User: What is the target?

Advisor: It is a CheW-like domain-containing protein from Moraxellaceae, possibly a single domain of the full protein.

User: Here is the target's sequence: MAARGFIELLRLADYGRQRQQGGQENQNTRWSGIAFRFAGYQFVAPLGEVAEVMPVPGSTTIPSAKSWMRGLANVRGRLLPLTDLALFLDLPETEVTRLSKVMIVDQPTNYGGVIVDQVMGIHHFNKQSYFSSNAQLPDALAQYTSGYFERHGQQWHVFLFSKLIQDQAYLNASA

And here is the starting design, a 64-residue minibinder: SLEEELRRLYRELKRLFANYEREEEKIPKDDKEALRRLRFRFLRSLFAVVGRINKVLEAMRAAQ

This is the structural model for those sequences.
């Protein structure tokens, strides 16, 4: 499920293109992801990183929890921890609206929900519109993103939830 | 038993929150990088513990 970063994303795209010869170049030049917003920025996550999107459910408040830890919800008999993504990353707080959604990460050993400001569904991008720069992002966001797609004069930053939750080779965020 | 394991996991969950509070107090509020690292580790641990809790809950429902 988890993407390992932009290099892995490119490898998967190139692998798919090499497997399809002839008349399907348009399908091999396209990249798709789940578009969402938080903290005033636009993002797209690879399709395999998000299992489900749902309205923010009712949750039990945890005493002494920080504002970015909303609580635990019961979703179809499973406990779902709810984290407000912008507040978790210590970014400028925006008013939470009824447009807010939960993006659910569901992996064999990890299950949790991340609250974002808006989810706009599946978006499609031309792979040639990809740029590897994160210079327009605060450092807090840049460490979890891998470049952006440009479409109609707007930037859609590739957000990797796997970087947020994956236990890769070390317990700390290593230097 | 499954009930004993569930109680143990809920205690672990409570310890995660308490440990986070203690570790956060040791970090200067303007050291945002250290705070982000702590939150990152906490989130990973939280998702993992809740995942184990959910497996026990599923096993308890299957035993009914």
């Amino acid at each position: 499920m988890a993407a390992r970063g932009f290099i892995e994303l490119l490898r998967l795209a190139d692998y798919g293109r090499q497997r399809q010869q002839g008349g399907q170049e348009n399908q091999n030049t396209r990249w798709s992801g789940i578009a969402f917003r938080f903290a005033g920025y636009q993002f797209v996550a690879p399709l395999g990183e998000v299992a489900e999107v749902m309205p923010v459910p009712g949750s039990t408040t945890i005493p002494s929890a920080k504002s970015w830890m909303r609580g635990l919800a019961n979703v179809r008999g499973r406990l779902l921890p709810l984290t407000d993504l912008a507040l978790f990353l210590d970014l400028p707080e925006t008013e939470v609206t009824r447009l807010s959604k939960v993006m659910i990460v569901d992996q064999p050993t990890n299950y949790g929900g991340v609250i974002v400001d808006q989810v706009m569904g599946i978006h499609h991008f031309n792979k040639q519109s990809y740029f590897s720069s994160n210079a327009q992002l605060p450092d807090a966001l840049a460490q979890y993103t891998s470049g952006y797609f440009e479409r109609h004069g707007q930037q859609w930053h590739v957000f990797l939830f796997s970087k947020l939750i994956q236990d890769q080779a070390y317990l700390n965020a290593s230097a | 038993s499954l009930e004993e394991e569930l109680r143990r996991l809920y205690r672990e969950l409570k310890r995660l929150f308490a440990n986070y509070e203690r570790e956060e107090e040791k970090i200067p509020k303007d050291d945002k990088e250290a705070l982000r690292r702590l939150r990152f580790r906490f989130l990973r641990s939280l998702f993992a513990v809740v995942g184990r809790i959910n497996k026990v809950l599923e096993a308890m429902r299957a035993a009914q």

Where does it sit?

Advisor: The binder's second helix lies across a largely hydrophobic surface that includes the target's Trp68, Met69, Leu79, Pro81, Phe88 and Tyr111, while its first helix covers one edge. In what follows, residues numbered 62 and above are the target's, and lower numbers are the binder's. All structures and outcomes here are model predictions, untested by experiment.

User: Each step is compared with the incumbent, the best design so far. What happens with Leu13→Gln + Tyr20→Thr + Arg44→Glu + Ala48→Lys?

Advisor: That is a predicted loss, and the model cannot place the variant reliably. Tyr20 in the first helix had rested against the target's Lys66 and Trp68, and Arg44 in the second had hydrogen-bonded to the Gln166 backbone. Leu13 and Ala48 made little or no contact. Shrinking the ring or reversing the charge could hurt, but the edits cannot be separated.

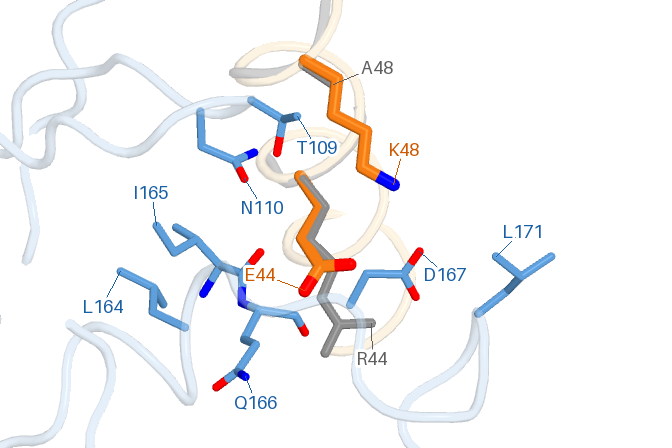
Arg44→Glu and Ala48→Lys overlaid on the earlier pose near Thr109, Asn110 and Gln166, with old side chains gray, new ones orange and target residues blue. Each close-up shows one of several predicted models, with close polar atoms joined by dashes; the text counts only contacts that most of the models share.

User: And Glu24→Lys + Gly51→Met?

Advisor: This design is more likely to bind, by the model, and becomes the incumbent. Position 24, in the first helix, gives up its salt bridge to the target's Lys66, while Met51, in the second, reaches Thr109 where glycine had no lasting contact. The pose shifts, bringing Leu13 against Leu72 and letting Tyr20 hydrogen-bond to Trp68. Methionine plausibly fills empty space, though neither edit is tested alone.

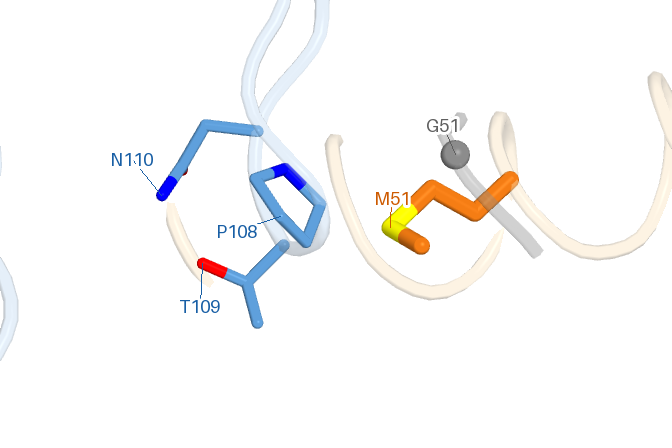
Gly51→Met beside the target's Pro108, Thr109 and Asn110.

User: What does Phe47→Ser do?

Advisor: It brings a predicted gain and is carried forward. The ring, midway along the second helix, had pressed against the target's Pro81, Asn110 and Gln168. Serine instead hydrogen-bonds to the Tyr111 backbone, while Leu46 gains Leu72 and Met51 gains Tyr111. A small hydroxyl probably suits this spot because it satisfies a backbone group and leaves its neighbours room to settle.

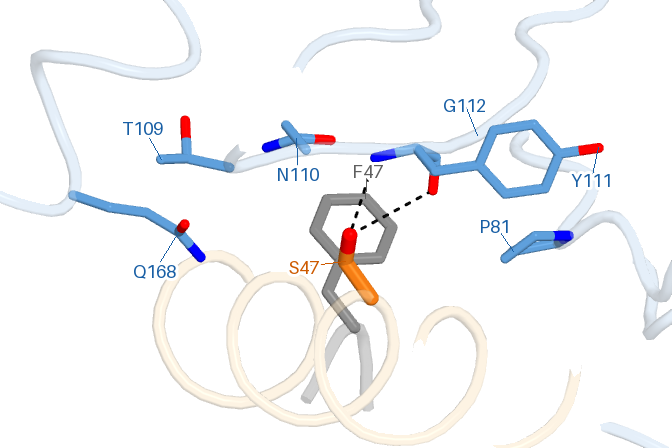
Phe47→Ser with the target's Pro81, Asn110, Tyr111 and Gln168.

User: How about Phe42→Val + Leu43→Val?

Advisor: The pair is a predicted loss. Val43 still meets the target's Trp68 and Phe88, but Val42 keeps only Trp68, whereas phenylalanine also reached Met69. Leu13 and Leu46 both leave Leu72. The shorter reach at 42 may matter, as may valine's poor fit to a helix.

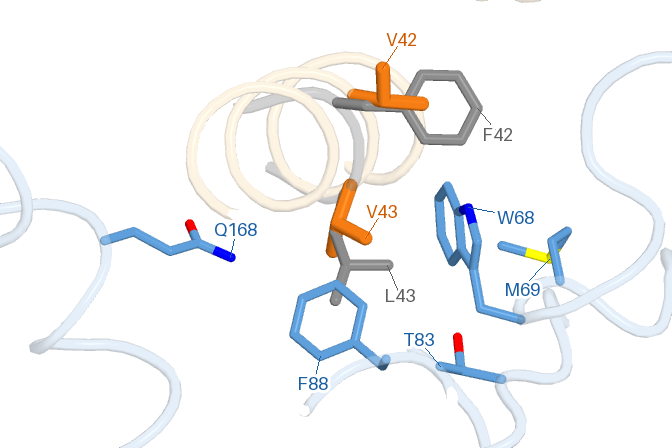
Phe42→Val and Leu43→Val near the target's Trp68, Met69 and Phe88.

User: Next is Phe40→His + Met51→Ala.

Advisor: By the model, this is far less likely to bind. Phe40 had nestled among the target's Phe88, Leu164, Asp167, Gln168 and Leu171, and histidine replaces that with a hydrogen bond to Tyr144. Ala51 lets go of Thr109, Asn110 and Tyr111, and Ser47's backbone bond disappears. Losing nonpolar packing at both places is the likely cause, in unknown shares.

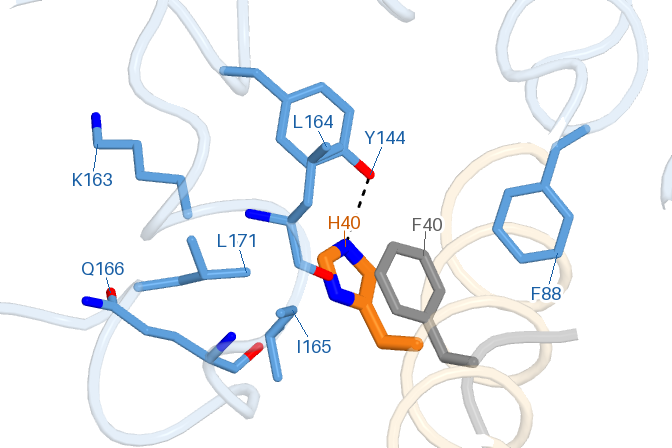
Phe40→His among the target's Phe88, Tyr144, Leu164 and Leu171.

User: What about Asp30→Gly, in the binder's loop?

Advisor: The model predicts a loss. Neither residue holds a contact with the target, so there is no direct explanation. Elsewhere, Arg36 trades its salt bridge with Asp90 for a hydrogen bond to Gln143, and Leu46 leaves Leu72. Glycine might loosen the turn between the helices.

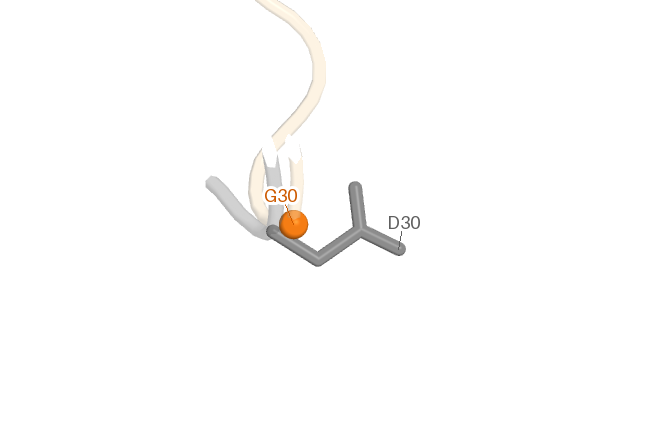
Asp30→Gly, with no target residue close enough to draw.

User: And Arg44→Glu by itself?

Advisor: It makes the design less likely to bind, by the model. In this incumbent, arginine only grazes the target's Gln168, Ala169 and Asn172. Glutamate rests on Gln168, and Leu46 loses Leu72. A negative charge near the target's Asp167 may be unwelcome, but the contacts don't settle that.

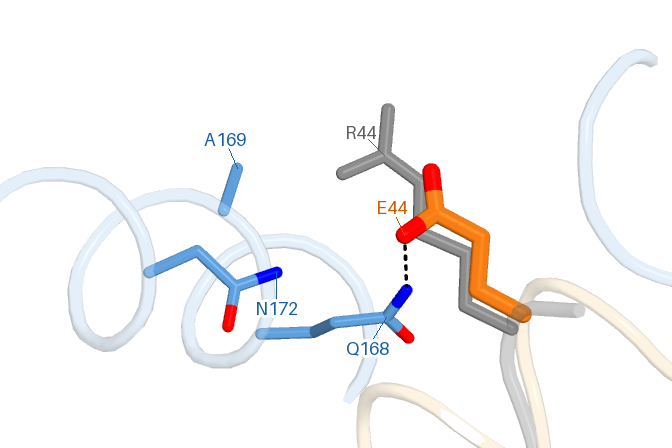
Arg44→Glu beside the target's Gln168, Ala169 and Asn172.

User: What comes of Leu43→Ala?

Advisor: A large predicted gain, giving a new incumbent. Alanine touches the target's Trp68 and Phe88 just as leucine did. Meanwhile, Glu21 forms a salt bridge with Lys66, and Arg36 exchanges Asp90 for a hydrogen bond to Tyr144. I infer that space is tight here, and that a methyl group lets the helix seat better against the aromatic rings. The earlier valine, branched close to the backbone, may not have offered that relief.

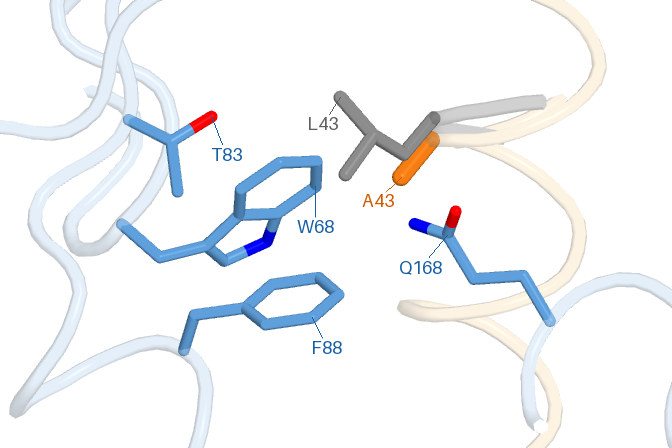
Leu43→Ala facing the target's Trp68, Thr83 and Phe88.

User: Then Arg39→Ile?

Advisor: The predicted loss is large, with no dependable pose. Arg39, in the second helix, lays its long chain against the target's Trp68 and Phe88 and hydrogen-bonds to the Phe88 backbone. Isoleucine offers a nonpolar surface, but has neither the reach nor a side-chain donor.

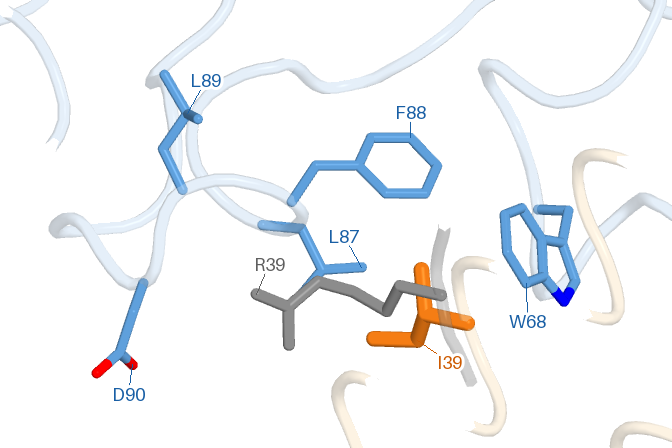
Arg39→Ile near the target's Trp68, Leu87 and Phe88.

User: What does Asn19→Asp change?

Advisor: The prediction is essentially unchanged, and the incumbent stays. Neither side chain at this first-helix position engages the target, which probably explains why the added charge is tolerated.

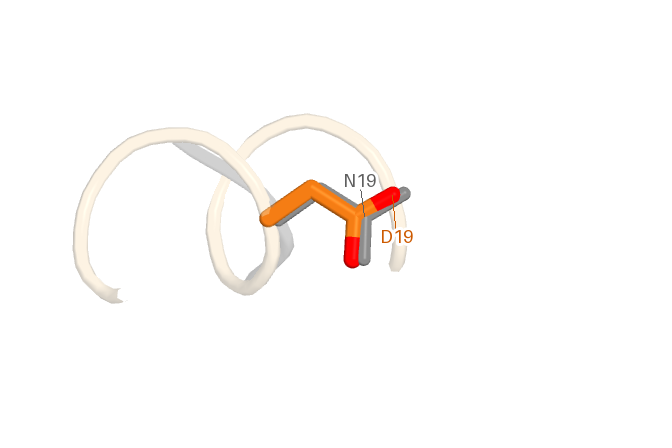
Asn19→Asp, with no target residue near enough to show.

User: How does Arg39→Trp fare?

Advisor: It is much less likely to bind, by the model, which finds no convincing placement. Tryptophan has bulk and a donor, but its rigid ring presumably cannot copy the way arginine runs past the target's Trp68 to bond with the Phe88 backbone.

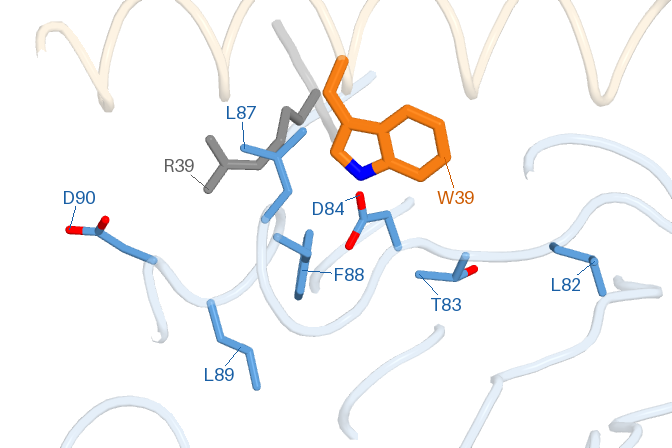
Arg39→Trp with the target's Leu87, Phe88, Leu89 and Asp90.

User: What about Tyr20→Phe + Phe42→Leu + Ala43→Gln + Ser47→Asp?

Advisor: Together they give a large predicted loss and leave the pose uncertain. Phe20 lacks the hydroxyl for bonding to the target's Trp68, Leu42 removes a ring from beside that same residue, and Gln43 puts bulk back where alanine helped. Asp47 brings a charge to where serine bonded with the Tyr111 backbone. Any of these could contribute.

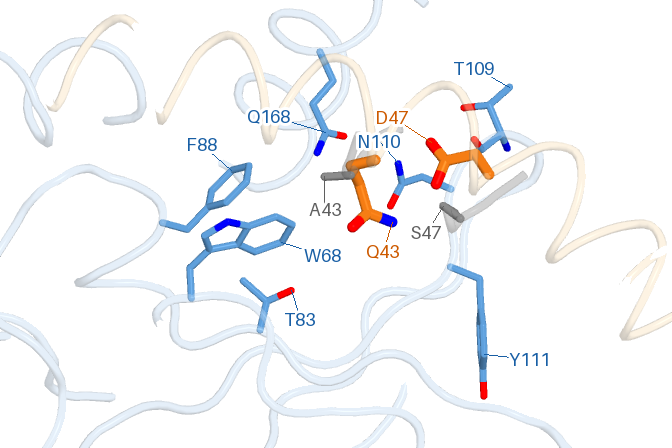
Ala43→Gln and Ser47→Asp overlaid on the earlier pose near the target's Trp68, Phe88 and Tyr111.

User: And Arg39→Phe?

Advisor: Another large predicted loss, again without a trustworthy pose. Phenylalanine could in principle pack against the target's Trp68 and Phe88, but its ring cannot donate the backbone hydrogen bond. With isoleucine and tryptophan, this suggests that the position needs arginine's flexible length and polar tip together.

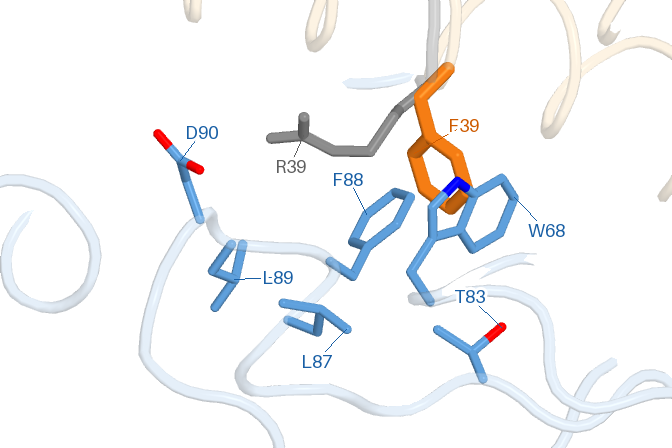
Arg39→Phe overlaid on the earlier pose beside the target's Trp68, Phe88 and Asp90.

User: What happens with Phe17→Ile?

Advisor: Binding becomes less likely, by the model. Phe17, in the first helix, leans on the target's Met69, while isoleucine meets Ile62 instead. Sulfur often packs well against aromatic rings, which may make the original pairing preferable.

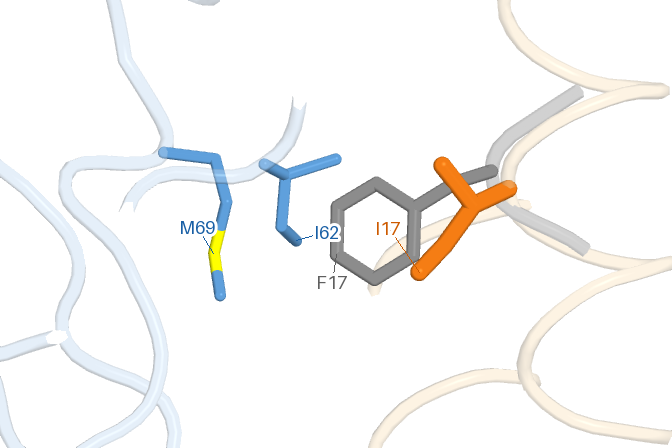
Phe17→Ile with the target's Ile62 and Met69.

User: Next comes Arg36→Ile + Arg37→His + Arg41→Leu + Ser47→Val.

Advisor: The model predicts a large loss. Arg36 had hydrogen-bonded to the target's Gln143 and Tyr144 and formed a salt bridge with Asp167, whereas isoleucine merely rests on Leu89 and Asp90. Val47 touches Asn110 but lacks serine's bond to Tyr111. Positions 37 and 41 stay marginal, so the missing polar links at 36 and 47 are the likelier causes.

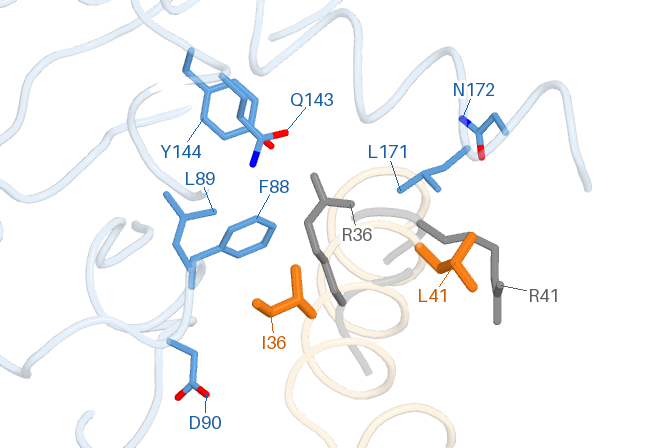
Arg36→Ile and Arg41→Leu near the target's Asp90, Gln143, Tyr144 and Leu171.

User: How about Glu21→Asp + Phe42→Met + Ile53→Val + Leu57→Phe?

Advisor: That variant is far less likely to bind, by the model, and has no reliable pose. The edits shorten the acid that paired with the target's Lys66, remove a ring from Trp68, trim the side chain on Leu79, and add bulk near Gly77. Their individual effects are unknown.

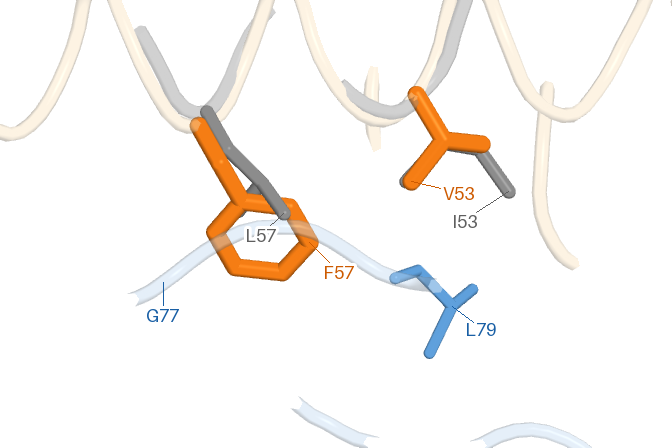
Ile53→Val and Leu57→Phe overlaid on the earlier pose by the target's Gly77 and Leu79.

User: And Tyr10→Phe + Glu21→Gln + Arg41→Tyr + Asn54→Tyr?

Advisor: The result is a large predicted loss, with the binder's placement unresolved. Tyr10 and Arg41 had only brushed the target. Gln21 lacks the charge for the Lys66 salt bridge, and Tyr54 replaces a compact amide that sat against Arg78 and bonded to the Leu79 backbone. Those last edits look more suspect, though neither is isolated here.

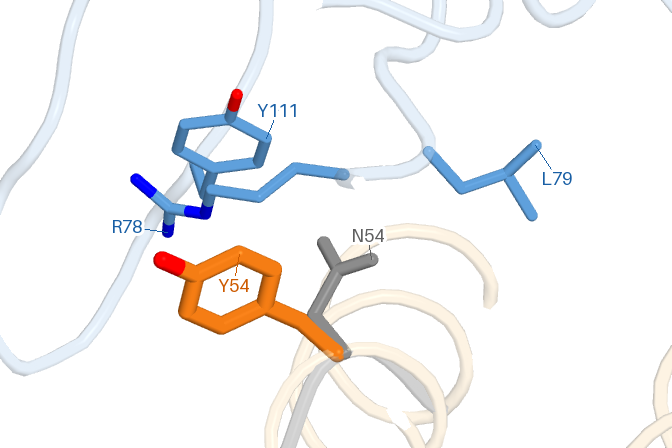
Asn54→Tyr overlaid on the earlier pose near the target's Arg78, Leu79 and Tyr111.

User: What about Lys32→Arg + Arg41→Ser + Arg44→Gly + Leu57→Gln?

Advisor: This is a predicted gain and becomes the incumbent. Arg32 forms a salt bridge with the target's Asp90, which lysine was no longer holding. Gly44 gives up arginine's packing on Gln168, Ala169 and Asn172, while Ser41 and Gln57 only skim the surface. Ala43 now reaches Gln168 and Ser45 hydrogen-bonds to Asn172, although Glu21 loses Lys66. Smaller side chains may let the helices approach, but the credit belongs to the group.

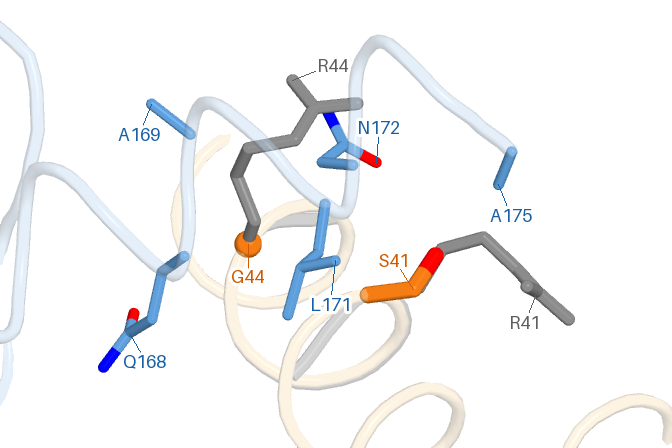
Arg41→Ser and Arg44→Gly facing the target's Gln168, Leu171, Asn172 and Ala175.

User: What does Asn54→Leu do?

Advisor: It causes a large predicted loss, and the model no longer settles on a pose. Asn54, late in the second helix, sits against the target's Arg78 and Leu79 and hydrogen-bonds to the Leu79 backbone. Leucine is similar in size but nonpolar, so that bond probably matters, which also fits the tyrosine variant.

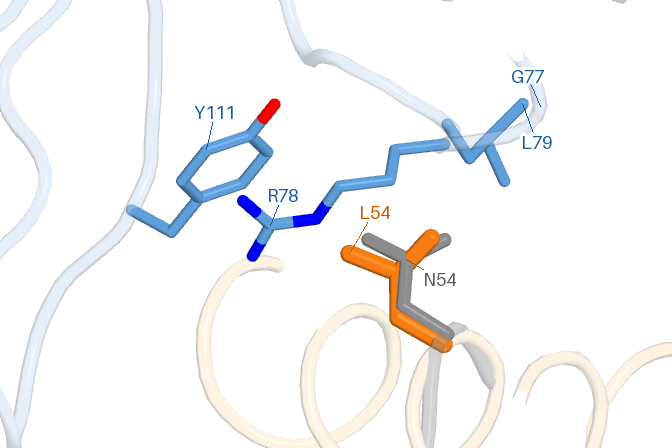
Asn54→Leu overlaid on the earlier pose beside the target's Gly77, Arg78 and Leu79.

User: Which design is best overall?

Advisor: The one carrying Glu24→Lys + Lys32→Arg + Arg41→Ser + Leu43→Ala + Arg44→Gly + Phe47→Ser + Gly51→Met + Leu57→Gln. By the model, it is far more likely to bind than the start, and its interface is predicted with confidence.

Its sequence is: SLEEELRRLYRELKRLFANYEREKEKIPKDDREALRRLRFSFAGSLSAVVMRINKVQEAMRAAQ

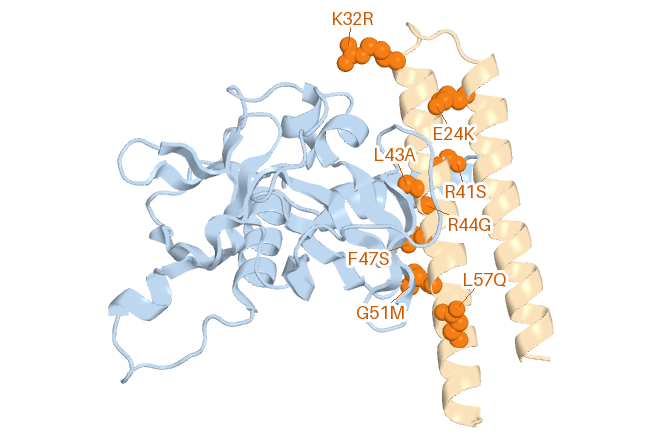
The whole final complex, with the target pale blue, the binder pale orange and side chains that differ from the start as orange spheres.

User: So what does this target want from a binder?

Advisor: The predictions favor a helix that hydrogen-bonds to the target's backbone, through Arg39 to Phe88, Ser47 to Tyr111 and Asn54 to Leu79. They also favor small side chains in the middle of that helix, with alanine at 43 and serine at 47 each helping on its own.

Around these, the preferred design packs Phe17 on Met69, Tyr20 and Phe42 on Trp68, Phe40 among Phe88, Leu164 and Leu171, and Met51 on Thr109 to Tyr111. Leu46, Val50 and Ile53 cover the patch around Leu79 and Pro81, while Arg32 and Arg36 pair with the target's Asp90 and Asp167. Apart from Phe17, the evidence for these comes from grouped edits or contacts alone.

The predictions argue against hydrophobic replacements at 39 or 54, bulk at 43 or 47, glutamate at 44, isoleucine at 17 and glycine at loop position 30.